Interviewer: The target is the archaeal divalent-cation tolerance protein CutA: MKPLLIYITASTKQEAEQISEILIKKKLASCVNILPEIQSHYIWNGKLQKEKEVLMLVKTFDAKYKQVESTIKKIHSYETPCIVAIPIIKGNEAYLRWSKQCM

The starting minibinder is: GIIAVVLEVIRLIIQLIEAAAKSDDEDLKIYAKLLVYRGEDLTRRFREARAAGDQEQLDNLEGLLHRAALDMQAGLEKIERANNQ

Co-folded model of the target and the binder:
Amino acid sequence: MKPLLIYITASTKQEAEQISEILIKKKLASCVNILPEIQSHYIWNGKLQKEKEVLMLVKTFDAKYKQVESTIKKIHSYETPCIVAIPIIKGNEAYLRWSKQCM
Amino acid sequence: GIIAVVLEVIRLIIQLIEAAAKSDDEDLKIYAKLLVYRGEDLTRRFREARAAGDQEQLDNLEGLLHRAALDMQAGLEKIERANNQ
């Protein structure tokens, strides 16, 4: 299994916390970091949007990605949520063993 | 304008709460709750920006409210379809 960091944005802190708790309880992630306020700039409907969002960094493994994505998509308040995986190519082996044991 | 979309978001909050109350699907209840949180956050920010006379923020919020209303309407239709089965 290869470790992944999943980058996810949410509309509110409550949303991020709810998603985080579900992922941890289902053993789909070993840890979720929540950055409670980020500013996101993007074009929507031809106009620049400056959105206040919450960032989630989900520590998991490639074997869990499909379940993570499907779990989030069932409840996320965005119709098309940002859910992207970044491979962890190297890490502290003791940390990664602990992470794997959590799932 | 922004007033019309704020009123639409408020209407959708009420409808989502009602639709969730009828659902026996726990995931759909959570989904409705998270949509409501999003709508409530934006309407609070609208009231704050309006009270402060912050026109730049009001212009920005109009786009965010429109996008949220579209997502909330889609979510409501999904929940209502599930409730009617």
């Amino acid at each position: 299994m290869k470790p992944l960091l999943i980058y996810i944005t949410a509309s509110t802190k409550q949303e991020a916390e709810q998603i985080s708790e579900i992922l941890i309880k289902k053993k789909l992630a070993s840890c979720v970091n929540i950055l409670p306020e980020i500013q996101s700039h993007y074009i929507w409907n031809g106009k620049l949007q400056k959105e206040k969002e919450v960032l989630m960094l989900v520590k998991t493994f490639d074997a869990k990605y499909k379940q993570v994505e499907s779990t989030i998509k069932k409840i996320h308040s965005y119709e098309t949520p940002c859910i992207v995986a970044i491979p962890i190519i190297k890490g502290n082996e003791a940390y990664l063993r602990w992470s794997k044991q959590c799932m | 304008g922004i007033i019309a979309v704020v009123l639409e978001v408020i209407r959708l909050i009420i409808q989502l709460i009602e639709a969730a109350a009828k659902s026996d699907d726990e995931d759909l209840k959570i989904y409705a709750k998270l949509l409501v949180y999003r709508g409530e956050d934006l309407t609070r920010r609208f009231r704050e920006a309006r009270a402060a006379g912050d026109q730049e923020q009001l212009d920005n919020l109009e786009g965010l409210l429109h996008r949220a209303a579209l997502d909330m309407q889609a979510g409501l239709e999904k929940i209502e379809r599930a409730n009617n089965q």

Designer: Every structure and outcome here is a computer prediction, with nothing measured at the bench.

Interviewer: The first variant is D27A/Y31K, in the binder's second helix. D27 grazes the target's K74 and I75, while Y31 rests on I75 and H76. What happens?

Designer: Predicted affinity rises, and this becomes the working design. A27 still only grazes, while K31 keeps I75 and hydrogen-bonds to the H76 backbone. Binder A74 gains contact with target E79, though binder D71 loses its bond to that residue's backbone. The lysine's bond may help, but the edits come together, so neither can take the credit.

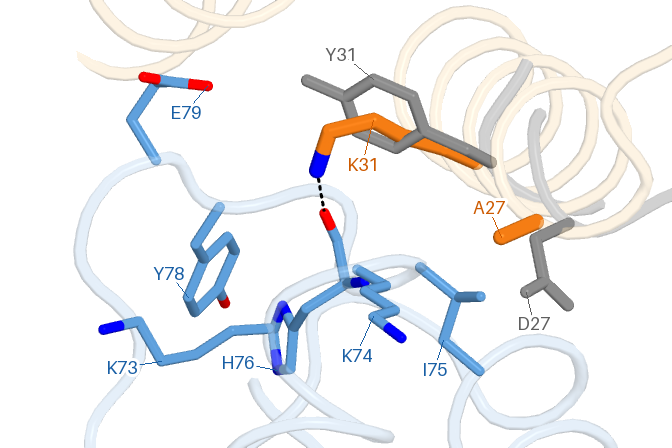
Y31K and D27A near target K74, I75, H76 and E79, with old side chains gray, new ones orange and target residues blue. Only one of the repeated predictions is pictured each time, with dashes for its possible hydrogen bonds; the text goes by what most predictions agree on, which may be fewer bonds.

Interviewer: In the third helix, A74 now touches target E79. What about A74S?

Designer: Predicted affinity holds level, so alanine stays. Serine hydrogen-bonds to E79, perhaps only repaying the cost of shedding water.

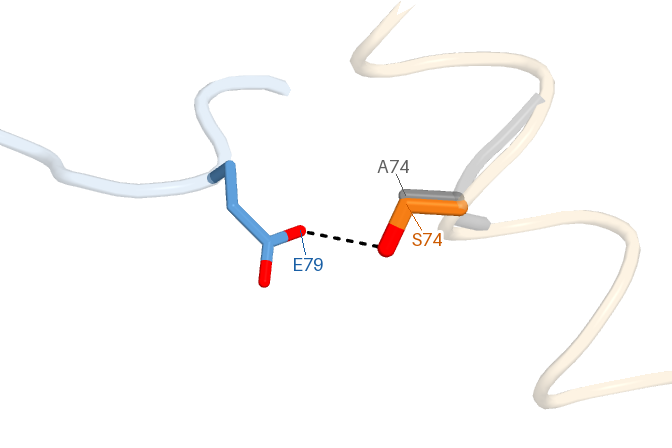
A74S beside target E79.

Interviewer: R38, in the second helix, lies against target S11, S77 and Y78 and hydrogen-bonds to the S77 backbone. And R38V?

Designer: Predicted affinity falls sharply. Valine merely brushes S11, T12 and S77, and contacts shift elsewhere, with binder K33 losing its bond to target Q18. Arginine's reach and hydrogen bonding probably both matter.

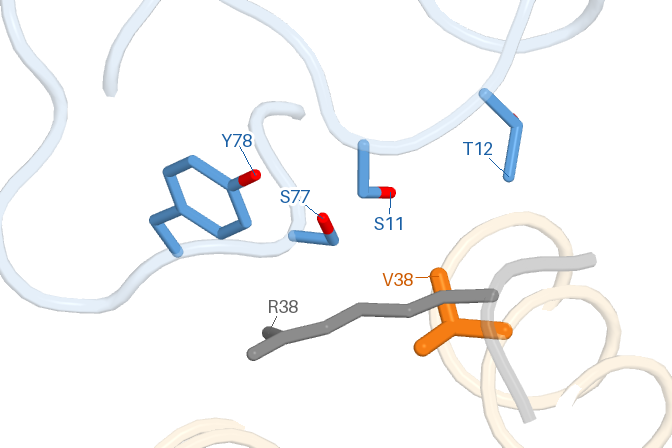
R38V with target S11, T12, S77 and Y78.

Interviewer: Further along that helix, R45 leans on target K52. What does R45Q do?

Designer: It raises predicted affinity and joins the working design. Glutamine hardly reaches K52. Removing a positive charge near lysine could help, but the contacts don't establish a cause.

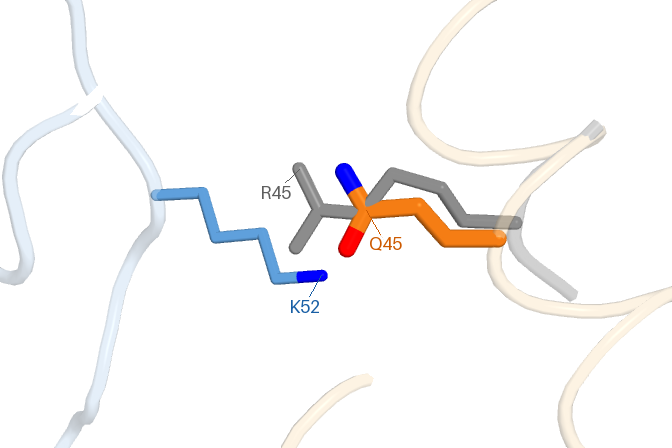
R45Q near target K52.

Interviewer: How does R38I fare, replacing the arginine on target S11, S77 and Y78?

Designer: The fall in predicted affinity is large, and no reliable binding arrangement emerges, so I can't describe new contacts. Like valine, isoleucine is short, branched and nonpolar, which presumably suits this polar patch poorly.

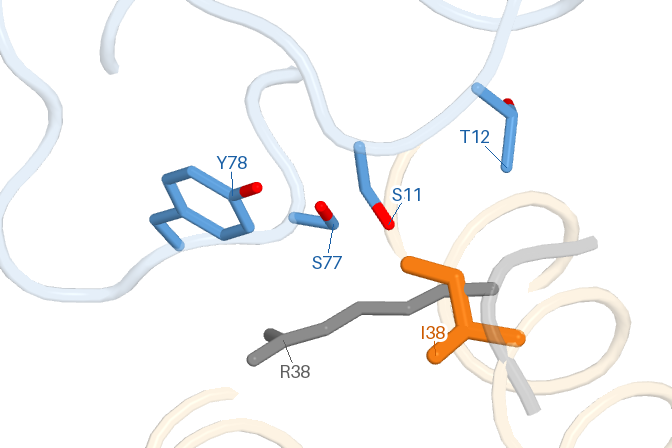
R38I with target S11, T12, S77 and Y78.

Interviewer: K31 touches target I75 and bonds to the H76 backbone. What about K31F?

Designer: Predicted affinity falls steeply. The ring contacts I75 and H76 but cannot make the hydrogen bond. Target E79 also loses its contact with binder A74 and its salt bridge with binder K78, and sits near the like-charged binder D71. Hydrophobic contact apparently cannot replace lysine's polar tip.

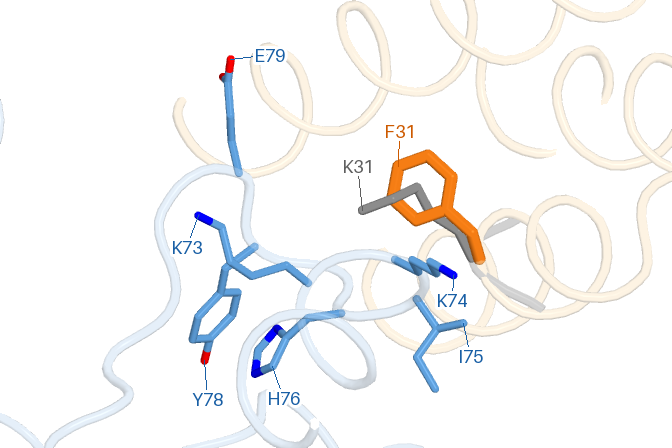
K31F with target I75, H76 and E79.

Interviewer: And K31L, at that same contact with I75 and H76?

Designer: Again predicted affinity falls a long way. Leucine keeps I75, but the H76 bond and the contact between A74 and E79 disappear. With A27 present throughout, these comparisons suggest the lysine itself matters.

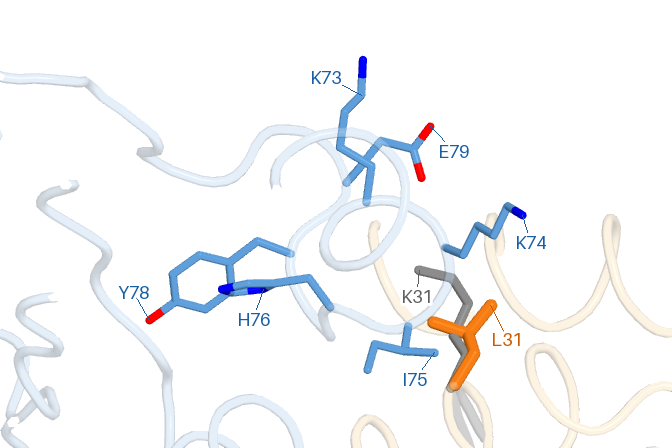
K31L with target I75, H76 and E79.

Interviewer: D59, in the third helix, has no lasting target contact. What does D59S bring?

Designer: Little change in predicted affinity, and it isn't kept. Serine just skims target K47, probably too peripheral to matter.

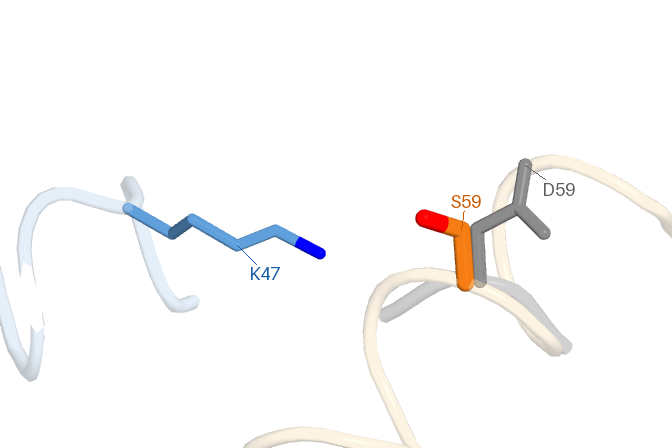
D59S near target K47.

Interviewer: On the same helix, D71 sits against target Y78 and E79. What about D71S?

Designer: Predicted affinity falls. Serine forms hydrogen bonds with E79, and binder R67 settles against target Y42, but the Y78 contact and binder K78's salt bridge to E79 go. Those losses may outweigh the new bonds.

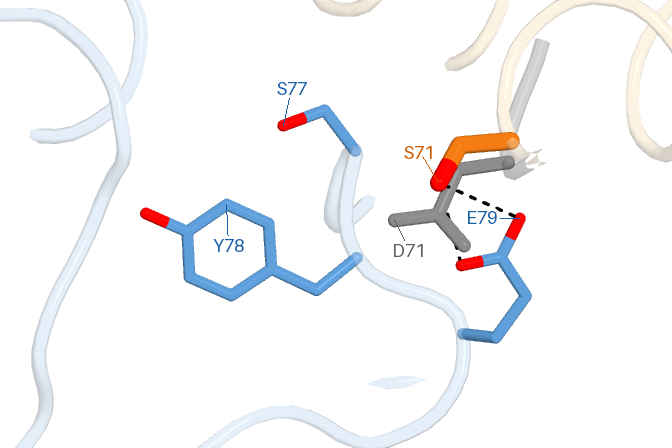
D71S with target S77, Y78 and E79.

Interviewer: I30, in the second helix, nestles against target Q18 and I75. How does I30N do?

Designer: There is a large fall in predicted affinity. Asparagine keeps I75 but loses Q18, as does binder K33. Isoleucine's nonpolar bulk likely holds this corner together.

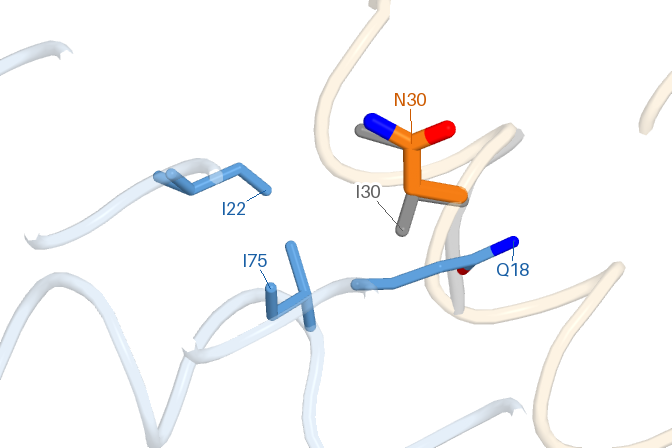
I30N with target Q18, I22 and I75.

Interviewer: L64, in the third helix, contacts target Q49 and E51, with a backbone hydrogen bond to Q49. And L64N?

Designer: Predicted affinity rises, so N64 enters the working design. It keeps only E51, and binder N60 lets go of target K50. A polar residue may suit these polar surroundings, but the lost contacts don't explain the gain.

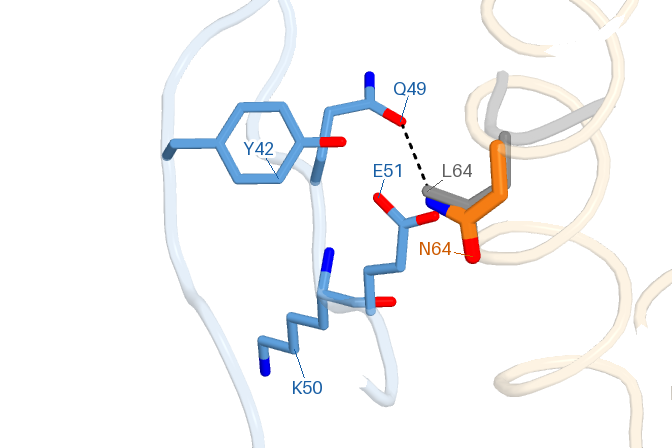
L64N with target Y42, Q49, K50 and E51.

Interviewer: L35M/L70H changes both helices, where L35 touches target S77 and L70 touches target W44. The result?

Designer: Predicted affinity is about the same, and neither edit is kept. Both new residues retain those partners. Binder N64 gains a backbone bond to target Q49, while binder H66 leaves W44 and K78 loses its E79 salt bridge. The edits could be individually neutral or could offset each other.

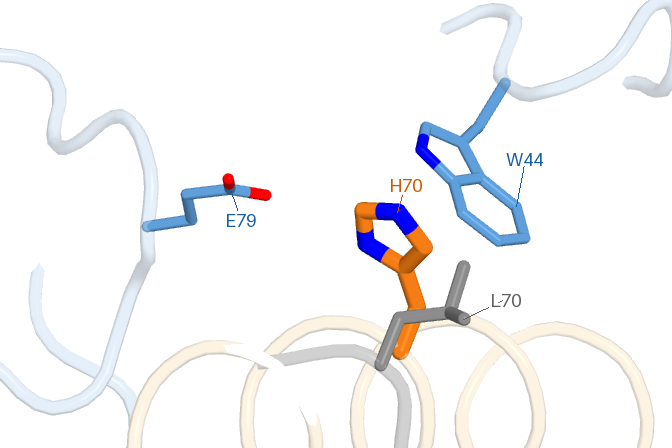
L70H with target W44 and E79.

Interviewer: What about I30E, replacing the isoleucine on target Q18 and I75?

Designer: Predicted affinity falls heavily. Like asparagine, glutamate keeps I75 while both it and binder K33 lose Q18. That strengthens the inference that this position needs a hydrophobic side chain.

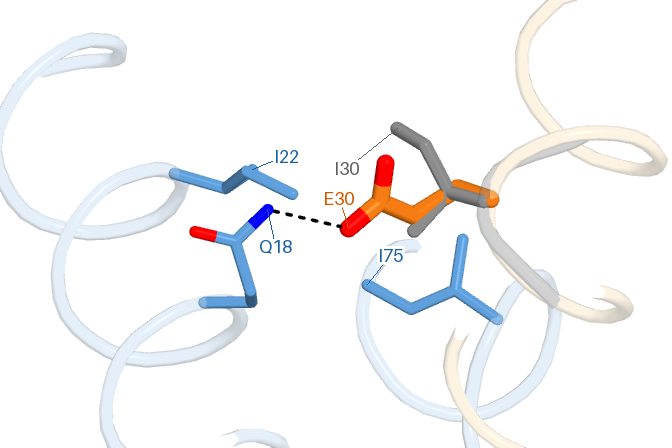
I30E with target Q18, I22 and I75.

Interviewer: And L35F, where leucine rests on target S77?

Designer: That lowers predicted affinity. Phenylalanine still touches S77, but binder A74 loses target E79. The rigid ring may nudge the binder out of place.

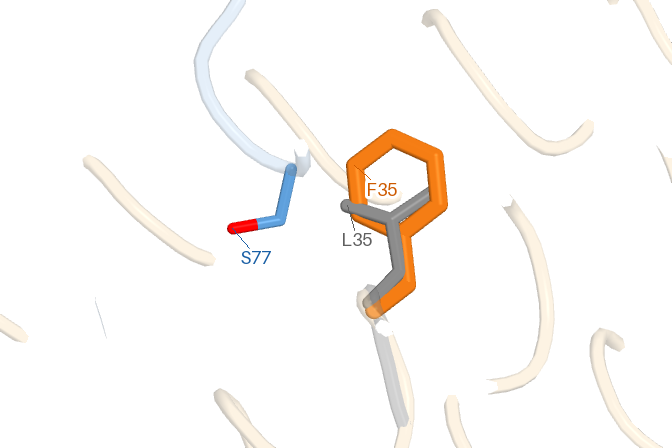
L35F beside target S77.

Interviewer: Q45 scarcely touches target K52. What happens with Q45R, restoring the original residue?

Designer: Predicted affinity barely moves, so glutamine stays. Arginine meets K52 again and forms a salt bridge with target E37, which might offset the repulsion. The earlier gain isn't reversed, so any preference here seems to depend on context, which now includes N64.

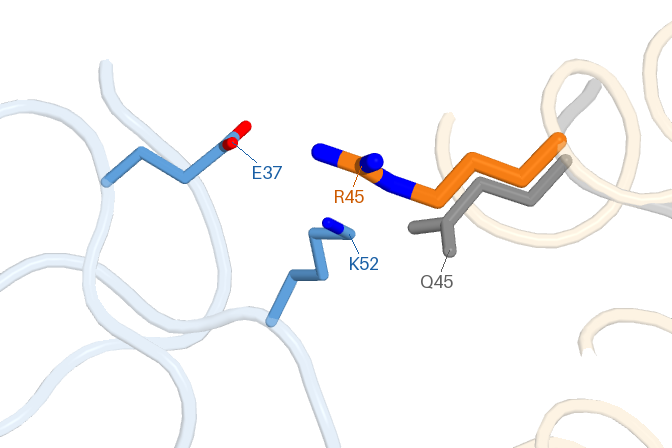
Q45R with target E37 and K52.

Interviewer: K33, in the second helix, hydrogen-bonds to target Q18. What about K33R?

Designer: Predicted affinity is essentially unchanged, and lysine stays. Arginine bonds to Q18 too, so either long donor seems adequate.

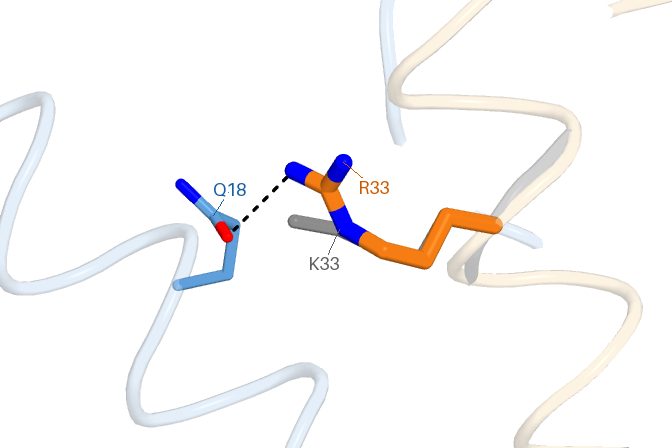
K33R beside target Q18.

Interviewer: And K31E, replacing the lysine on target I75 and the H76 backbone?

Designer: Predicted affinity falls markedly. Glutamate retains I75 but loses the H76 bond and brings negative charge close to target E79. Repulsion probably adds to the loss of the bond, which phenylalanine and leucine also lack.

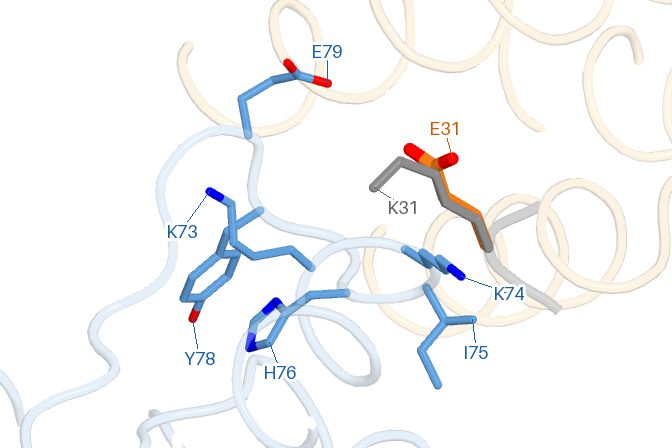
K31E with target I75, H76 and E79.

Interviewer: Which design is best overall?

Designer: The one carrying D27A/Y31K/R45Q/L64N, with a confidently modelled interface and predicted affinity far above the start: GIIAVVLEVIRLIIQLIEAAAKSDDEALKIKAKLLVYRGEDLTRQFREARAAGDQEQLDNLEGNLHRAALDMQAGLEKIERANNQ

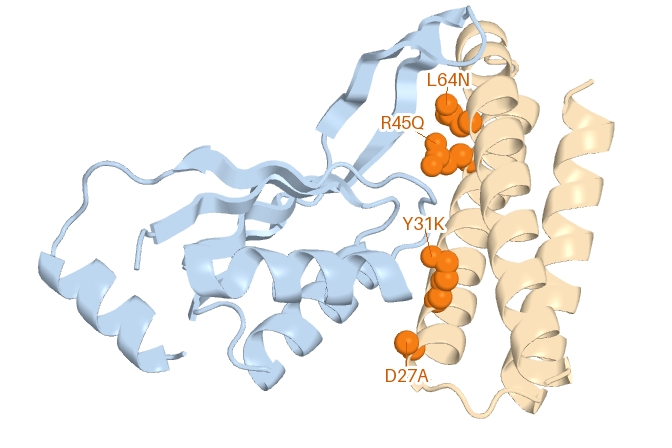
The final complex, with the target pale blue, the binder pale orange and side chains that differ from the start as orange spheres.

Interviewer: So what does this target want from a binder?

Designer: The predictions favor a second helix with hydrophobic I30 against target Q18 and I75, and long, positive hydrogen-bond donors, K31 and R38, reaching the backbone of target H76 and S77. Position 33 can bond to Q18 with lysine or arginine, and position 35 does better with leucine than phenylalanine.

On the third helix, they favor asparagine over leucine at 64 beside target E51, aspartate over serine at 71, and a small residue at 74. Binder K78 pairs with target E79, and H66, R67 and L70 gather around target W44, though none of these is edited alone.

The changes to avoid are polar residues at 30, nonpolar or acidic ones at 31, and short, branched ones at 38. An extra hydrogen bond or salt bridge does not by itself promise higher predicted affinity.